Scientist: The target is a MoaD/ThiS family protein from Symbiobacterium, with this sequence: MVTVRLFGTLRLDARQRQVAVDASTVAEALQKTAAALGLPDAGPLQAATVYVNGERAGMRTRLRDGDELYLLSPAAGG

The starting minibinder is: SLSVEERRRILLEDLKELLSKAKSEEDRKEIKERFLEHFKEVMRKGGMSPKAANKSGGMSAEDMAAILGDVMSDEEVEEFFRRLQ

In silico complex, binder last:
Amino acid sequence: MVTVRLFGTLRLDARQRQVAVDASTVAEALQKTAAALGLPDAGPLQAATVYVNGERAGMRTRLRDGDELYLLSPAAGG
Amino acid sequence: SLSVEERRRILLEDLKELLSKAKSEEDRKEIKERFLEHFKEVMRKGGMSPKAANKSGGMSAEDMAAILGDVMSDEEVEEFFRRLQ
């Protein structure tokens, strides 16, 4: 329904380019992405920068079928 | 397991794709800054400086600059690599 594409070190760590999730908000999409990656919760993804269809988006941004979320790794702590 | 060179290639392709989709200069700046940190992290984990990694990698700095030229001006590319070093 919605495609979540991983960029940066998130992509490197997950060894996946993308996941497909059924979600109506960015927050829900991150939660389901974490589950698909085998994470216990969305905590590791909470600091990521999200773009929806090329525009910066927040957690409450609504999603429609066919939307693409670009999930960019947070600035590295190291 | 991914080699340092493979990680660099993936980051380069990701940077190019994100810049090609960015709709504002503010977003472009954020993307470039984030990937600068990502490249540094990859080099640090590999135990190599950016200069040494470039010499030992399969993809030269010239190859990387050529790929980024599709989404960054020559000046932007020069600044990006200067800051990476």
């Amino acid at each position: 329904m919605v495609t979540v594409r991983l960029f940066g070190t998130l992509r490197l760590d997950a060894r996946q380019r993308q996941v497909a999730v059924d979600a109506s908000t960015v927050a829900e999409a991150l939660q389901k992405t974490a589950a698909a990656l085998g994470l216990p919760d969305a905590g590791p993804l909470q600091a990521a920068t999200v773009y929806v269809n090329g525009e910066r988006a927040g957690m409450r941004t609504r999603l429609r079928d066919g939307d693409e979320l670009y999930l960019l790794s947070p600035a590295a702590g190291g | 397991s991914l080699s340092v060179e493979e990680r660099r290639r993936i980051l380069l392709e990701d940077l190019k794709e994100l810049l090609s989709k960015a709709k504002s200069e503010e977003d472009r700046k954020e993307i470039k800054e984030r990937f600068l940190e990502h490249f540094k992290e990859v080099m640090r984990k590999g135990g190599m400086s950016p200069k040494a990694a470039n010499k030992s990698g399969g993809m030269s700095a010239e190859d990387m600059a050529a790929i980024l030229g599709d989404v960054m001006s020559d000046e932007e590319v020069e600044e990006f690599f200067r800051r990476l070093q």

Colleague: The structures, and whether each change helps or hurts binding, are computed predictions that no measurement has checked.

Scientist: What does L11→I/A22→D/D27→S/I31→V do to the binder?

Colleague: It is predicted to be very harmful, so the parent sequence stays. Binder L11 in helix 1 lies against target G8 and L12, D27 and I31 in helix 2 meet target Y51, and loop residue A22 grazes target G54. The mutant cannot be placed reliably. Reshaping both helical faces may spoil the fit, but no single mutation can be blamed.

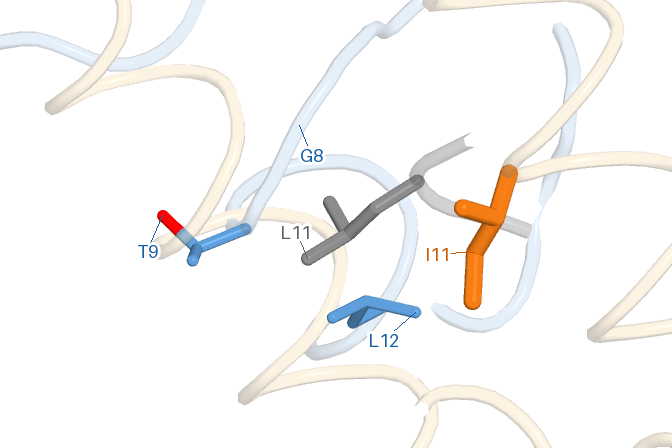
L11→I is laid onto the parent's pose near target G8, T9 and L12, with the old side chain gray, the new orange and the target blue. Each close-up shows one of several predicted models, with close polar atoms joined by dashes; a bond that most other predictions lack is treated as absent in the text.

Scientist: How about R7→E/E30→L/R34→E?

Colleague: That is predicted to be harmless, though it is not adopted. Position 7 in helix 1 still touches target L12. In helix 2, L30 gives up the salt bridge to target R56, and E34 keeps target L72 while losing hydrogen bonds to target T49 and S73. New hydrogen bonds from binder E17 and H38 may compensate.

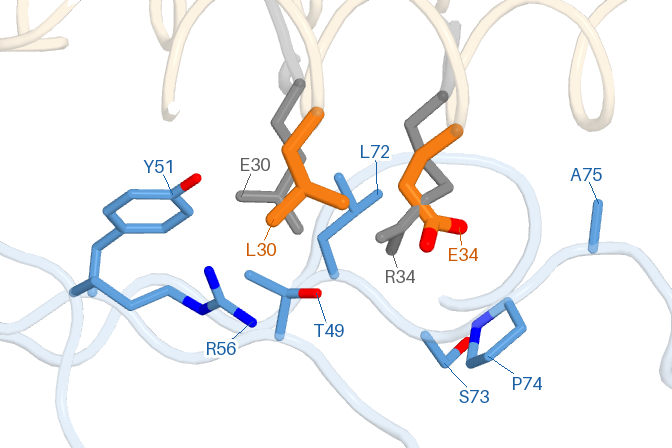
R34→E and E30→L are shown with target T49, Y51, R56 and L72.

Scientist: And S1→D/D14→E/E30→N?

Colleague: This mutant is computed to be unfavorable and is dropped. The longer E14 in helix 1 retains its bonds to target G8 and R11 but no longer nestles against that arginine. N30 loses the salt bridge to target R56, and the N-terminal residue stops brushing target R15. The previous mutant tolerates losing that bridge, so the cause is unclear.

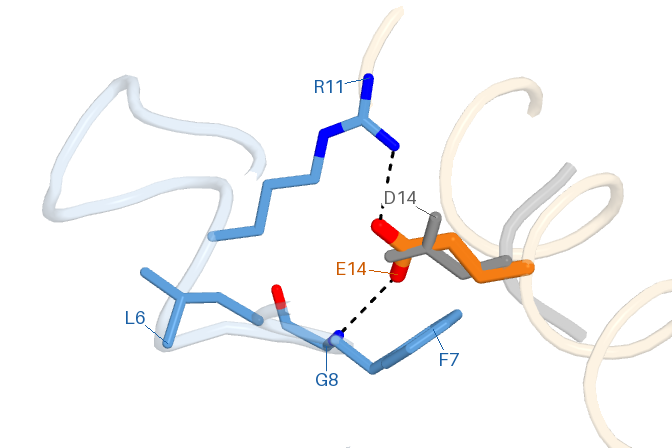
D14→E is shown with target F7, G8 and R11.

Scientist: What happens with S1→T/D14→E/K21→R/D27→N?

Colleague: The effect is computed to be neutral, and the parent sequence remains. T1 has no stable contact, and E14 loses the salt bridge to target R11. However, R21 in helix 1 adds bonds to target E68 and Y70, and N27 reaches the backbone of target G54. Glutamate at 14 thus seems tolerable, perhaps when other contacts offset it.

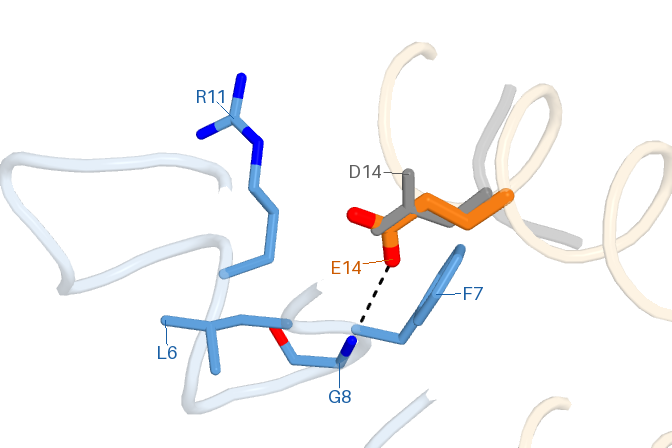
D14→E appears beside target L6, F7, G8 and R11.

Scientist: What about R7→D/L18→A/D27→E?

Colleague: It is predicted to be harmful and is set aside. Binder L18 in helix 1 spans target F7, Y70 and L72, whereas alanine reaches only the first. E27 still meets target Y51, but binder I31 no longer does. New salt bridges, including D7 to target R15, apparently cannot make up for the lost hydrophobic packing.

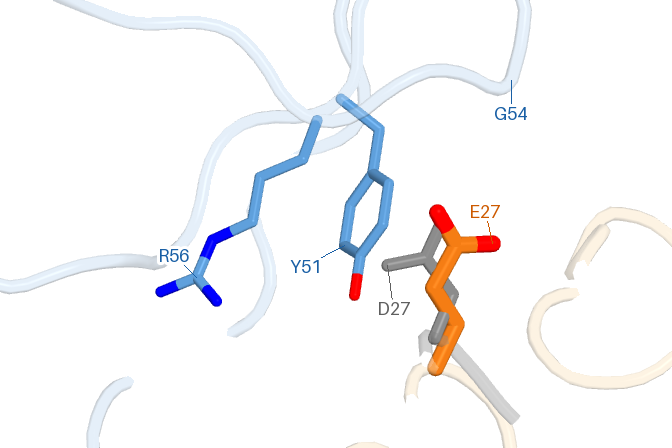
D27→E is shown with target Y51, G54 and R56.

Scientist: How does S1→Y/L11→A/L18→R/R34→Y fare?

Colleague: It is computed to be highly unfavorable, so it is discarded. No dependable pose emerges, leaving the new contacts unknown. Alanine plausibly covers target G8 and L12 poorly, arginine brings charge to the hydrophobic patch under binder L18, and tyrosine may not reproduce the hydrogen bonds of binder R34.

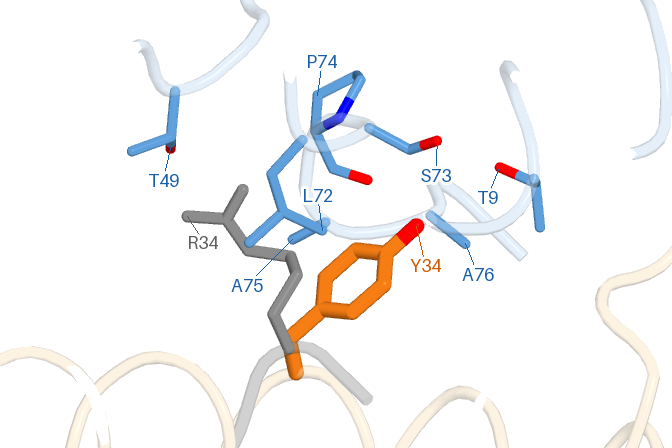
R34→Y is laid onto the parent's pose near target T49, L72, S73 and P74.

Scientist: And D14→E/L18→Q/K21→L/F35→I?

Colleague: This set is predicted to be very harmful and is not kept. Binder L18 and F35, on helices 1 and 2, both press against target L72, while K21 rests on target Y70. The mutant's placement is uncertain, but a polar glutamine and a smaller, branched isoleucine could disrupt that nonpolar cluster.

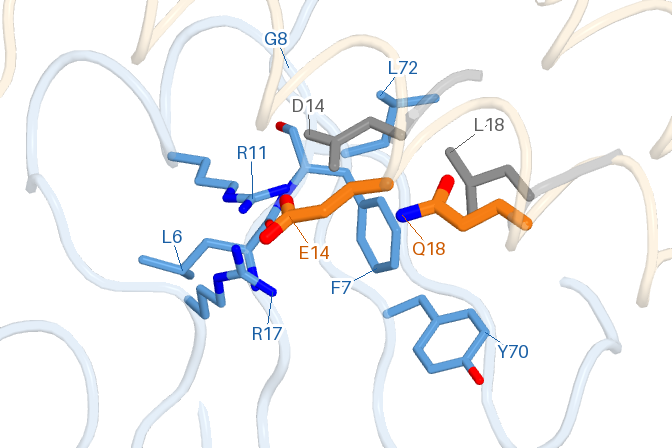
D14→E and L18→Q are laid onto the parent's pose near target F7, R11, Y70 and L72.

Scientist: What comes of D14→K/L18→K/S49→N?

Colleague: It is computed to be unfavorable, leaving the parent sequence in place. The binder docks differently: neither lysine holds a contact, and the previously free loop position 49 meets target E68. Repulsion from target R11, which pairs with binder D14, and the cost of burying a charge at 18 could explain the move.

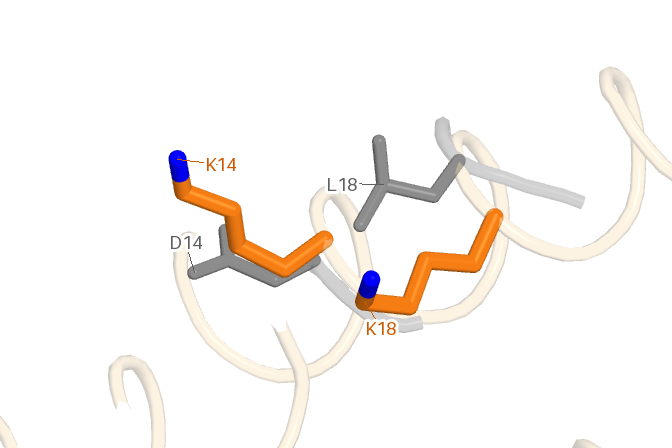
D14→K and L18→K are shown with the old binder laid onto the new pose.

Scientist: What does F35→P/H38→S/E41→H do?

Colleague: It is predicted to be severely harmful and is dropped. In the parent sequence, these helix 2 residues cover target G8, T9, L72, S73 and A76. The mutant has no trustworthy pose. Proline lacks the backbone hydrogen that a helix relies on and may distort this stretch, though its effect is not isolated.

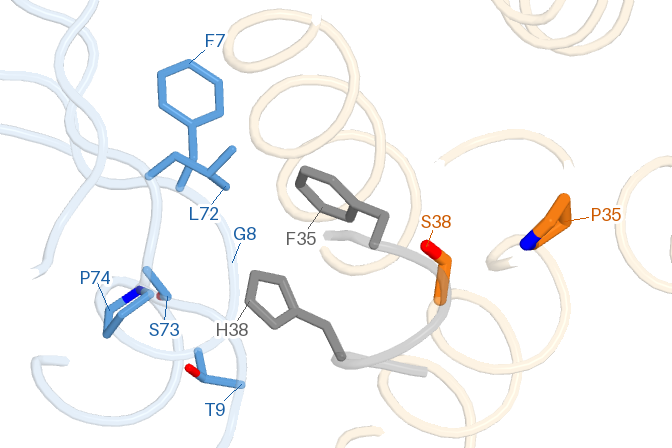
H38→S and F35→P are laid onto the parent's pose near target G8, T9, L72 and S73.

Scientist: How about R34→K/H38→N/K45→R?

Colleague: This mutant is predicted to be helpful and becomes the parent sequence. All three sit in helix 2. Where histidine simply leans on target T9 and S73, N38 hydrogen-bonds to the threonine's backbone and side chain, as suits an amide that both donates and accepts. Position 45, previously unengaged, forms a salt bridge with target D13, and binder E17 gains one with target R17. These gains probably outweigh K34 retaining only target L72.

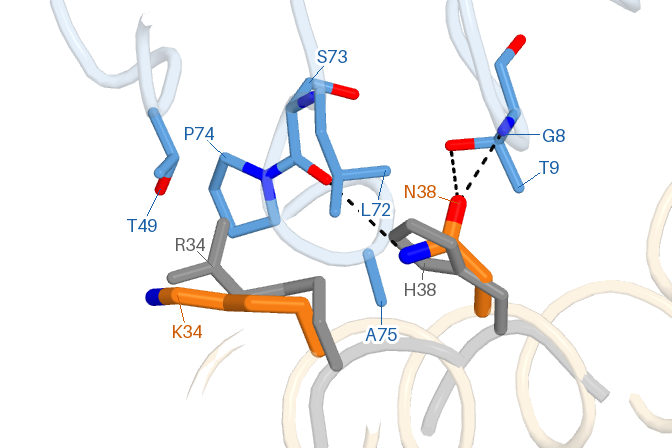
H38→N and R34→K are shown with target T9, T49, L72 and S73.

Scientist: And E62→D/E78→K/F81→W?

Colleague: Those are predicted to be harmless, but are not carried forward. They lie in helices 4 and 5, without lasting target contact before or after, which fits the lack of change.

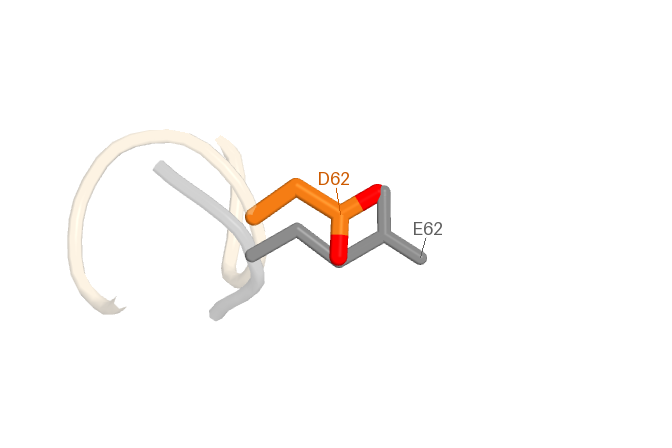
E62→D is shown with no target residue nearby.

Scientist: What happens with R7→K/F35→M/E62→D?

Colleague: It is computed to be favorable, giving a new parent sequence. K7 keeps the contact with target L12, M35 keeps target L72 but leaves target G8, and D62 stays off the interface. Elsewhere, binder D14 gains a salt bridge to target R17, and binder E17 a hydrogen bond to target Y70. Flexible methionine may let the helices settle better, although the credit belongs to the set.

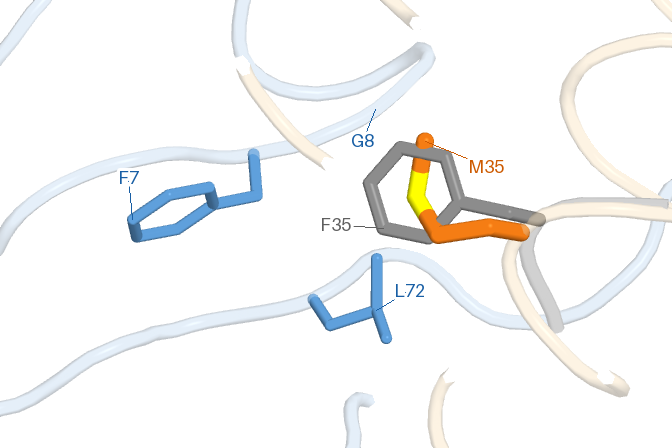
F35→M is shown with target F7, G8 and L72.

Scientist: What about D14→L/A22→T/N38→T/R44→V?

Colleague: That is predicted to be very harmful and is rejected. Without a reliable pose, only the old contacts offer clues. Leucine cannot replace the salt bridges from binder D14 to target R11 and R17, and threonine may miss the hydrogen bonds from N38 to target T9 and S73. Binder A22 and R44 only skim the target.

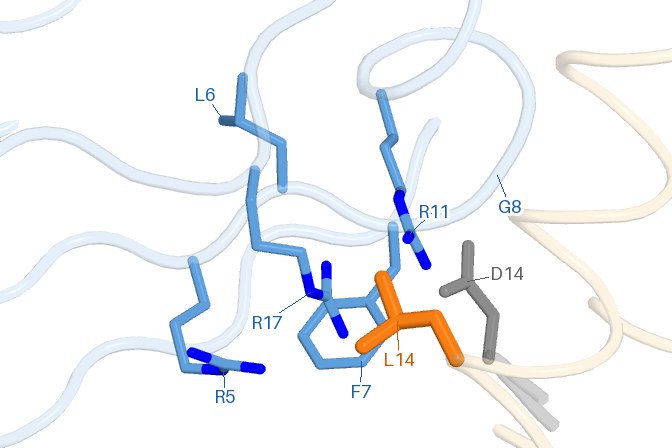
D14→L is laid onto the parent's pose near target F7, G8, R11 and R17.

Scientist: How does E17→S/K34→N/E41→N fare?

Colleague: It is computed to be strongly unfavorable, so the parent sequence stands. Binder E17 in helix 1 bridges target R5 and R17 and hydrogen-bonds to target Y70; serine only touches target F7. N34 still meets target L72, while N41 slips off target T9 and A76. Losing an acid between two arginines is a likely contributor.

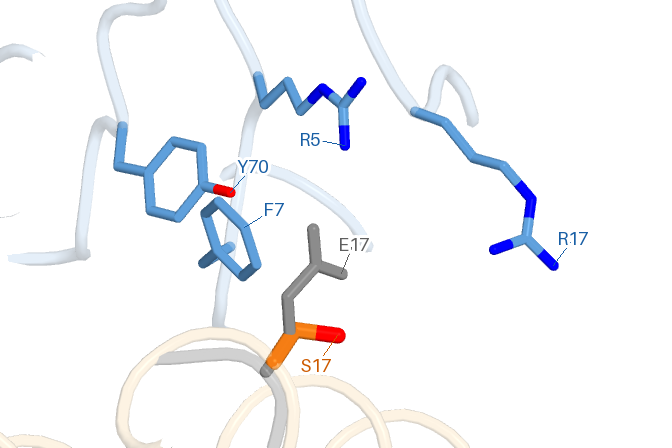
E17→S is shown with target R5, F7, R17 and Y70.

Scientist: And E17→G/E41→Q/V42→F/R44→V?

Colleague: This one is predicted to be harmful and is not retained. Glycine removes the same salt bridges, again suggesting that the acid matters. In helix 2, Q41 shifts to target A75, F42 makes only glancing contact despite its bulk, and V44 is out of reach. The contacts do not explain why the penalty is smaller than in the serine mutant.

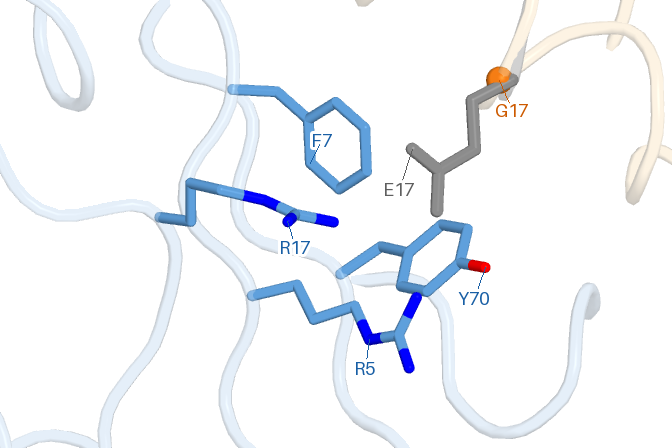
E17→G is shown with target R5, F7, R17 and Y70.

Scientist: What does L18→N/A22→G/K34→V do?

Colleague: It is computed to be highly unfavorable and is left behind. No clear pose is found. Asparagine puts a short polar group where leucine covers target F7, Y70 and L72, and glycine may loosen the binder's loop. Valine, less suited to a helix, replaces a lysine that also touches target L72.

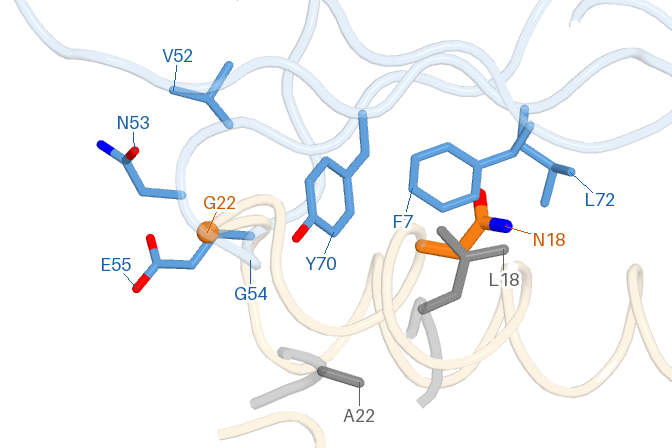
L18→N and A22→G are laid onto the parent's pose near target F7, G54, Y70 and L72.

Scientist: What comes of V4→L/G57→A/M59→F/E78→K?

Colleague: The combination is predicted to be helpful and takes over as the parent sequence. The contacts do not explain it: these positions, in helices 1, 3 and 5 and a loop, never engage the target steadily, and binder E41 even loses target A76. Leucine and alanine favor helices more than valine and glycine do, so a steadier fold is one possibility.

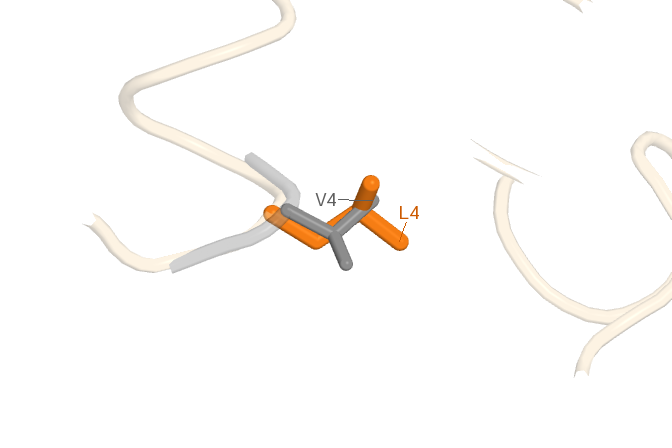
V4→L is shown with no target residue nearby.

Scientist: How about M35→F/L36→M/N38→V/R45→K?

Colleague: It is predicted to be very harmful and is dropped. V38 touches target G8, but its side chain cannot hydrogen-bond to target T9 or S73, and K45 loses the salt bridge to target D13. F35 still meets target L72, and position 36 remains uninvolved. Binder D14 and E17 also lose bonds, suggesting that the disturbance spreads to helix 1.

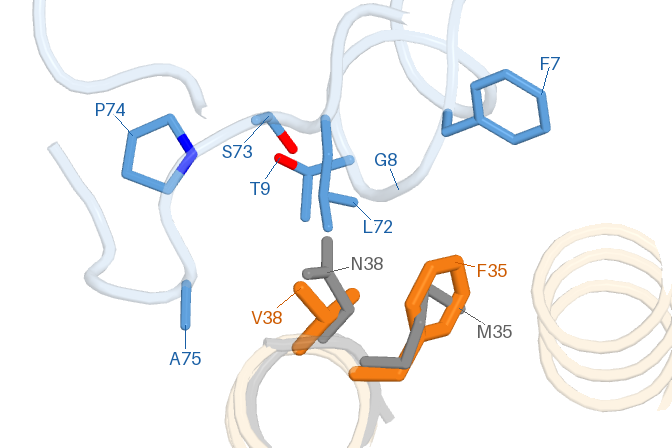
N38→V and M35→F are shown with target G8, T9, L72 and S73.

Scientist: And D14→N/D27→L/K34→E/E37→P?

Colleague: This mutant is computed to be unfavorable and is not adopted. N14 keeps the hydrogen bond to target G8 but, being uncharged, loses the salt bridges to target R11 and R17. L27 keeps target Y51 and adds target E55, E34 stays on target L72, and P37 settles against target A75. The missing charge or a proline within helix 2 could be responsible.

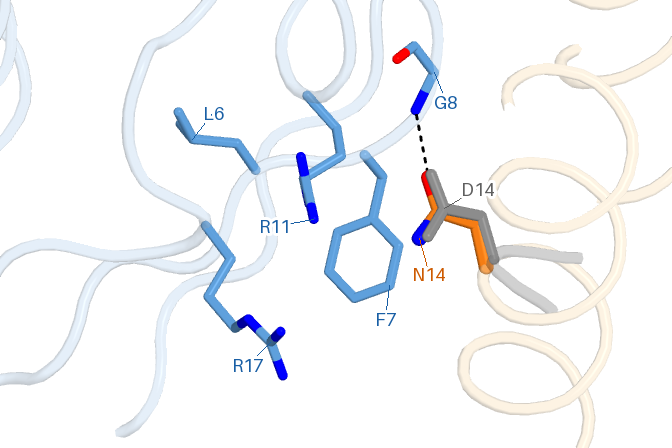
D14→N is shown with target F7, G8, R11 and R17.

Scientist: Which design is best overall?

Colleague: The one carrying V4→L/R7→K/R34→K/F35→M/H38→N/K45→R/G57→A/M59→F/E62→D/E78→K, which together are computed to be strongly favorable relative to the start, with a confidently modelled interface. Its sequence is: SLSLEEKRRILLEDLKELLSKAKSEEDRKEIKEKMLENFKEVMRRGGMSPKAANKSAGFSADDMAAILGDVMSDEEVKEFFRRLQ

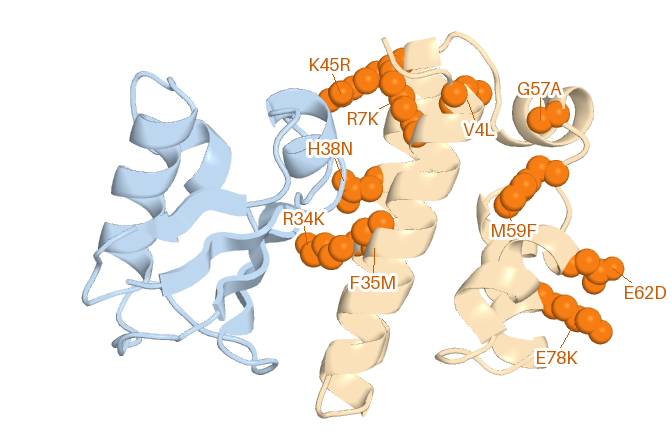
The whole final complex shows the target in pale blue, the binder in pale orange and the side chains that differ from the start as orange spheres.

Scientist: What does this target want from a binder?

Colleague: Because the mutations come in groups, individual roles are inferred. On helix 1, the predictions favor acids at 14 and 17, facing target R5, R11 and R17. They also favor leucine at 18 over target F7, Y70 and L72, and leucine at 11 against target G8 and L12.

On helix 2, they favor a nonpolar side chain such as methionine at 35 against target L72, asparagine at 38 for hydrogen bonds around target T9, and arginine at 45 for target D13. Binder positions 7, 27, 30 and 34 appear more forgiving. The predictions argue against removing either helix 1 acid, making 18 small or polar, putting valine or threonine at 38, and introducing proline into helix 2.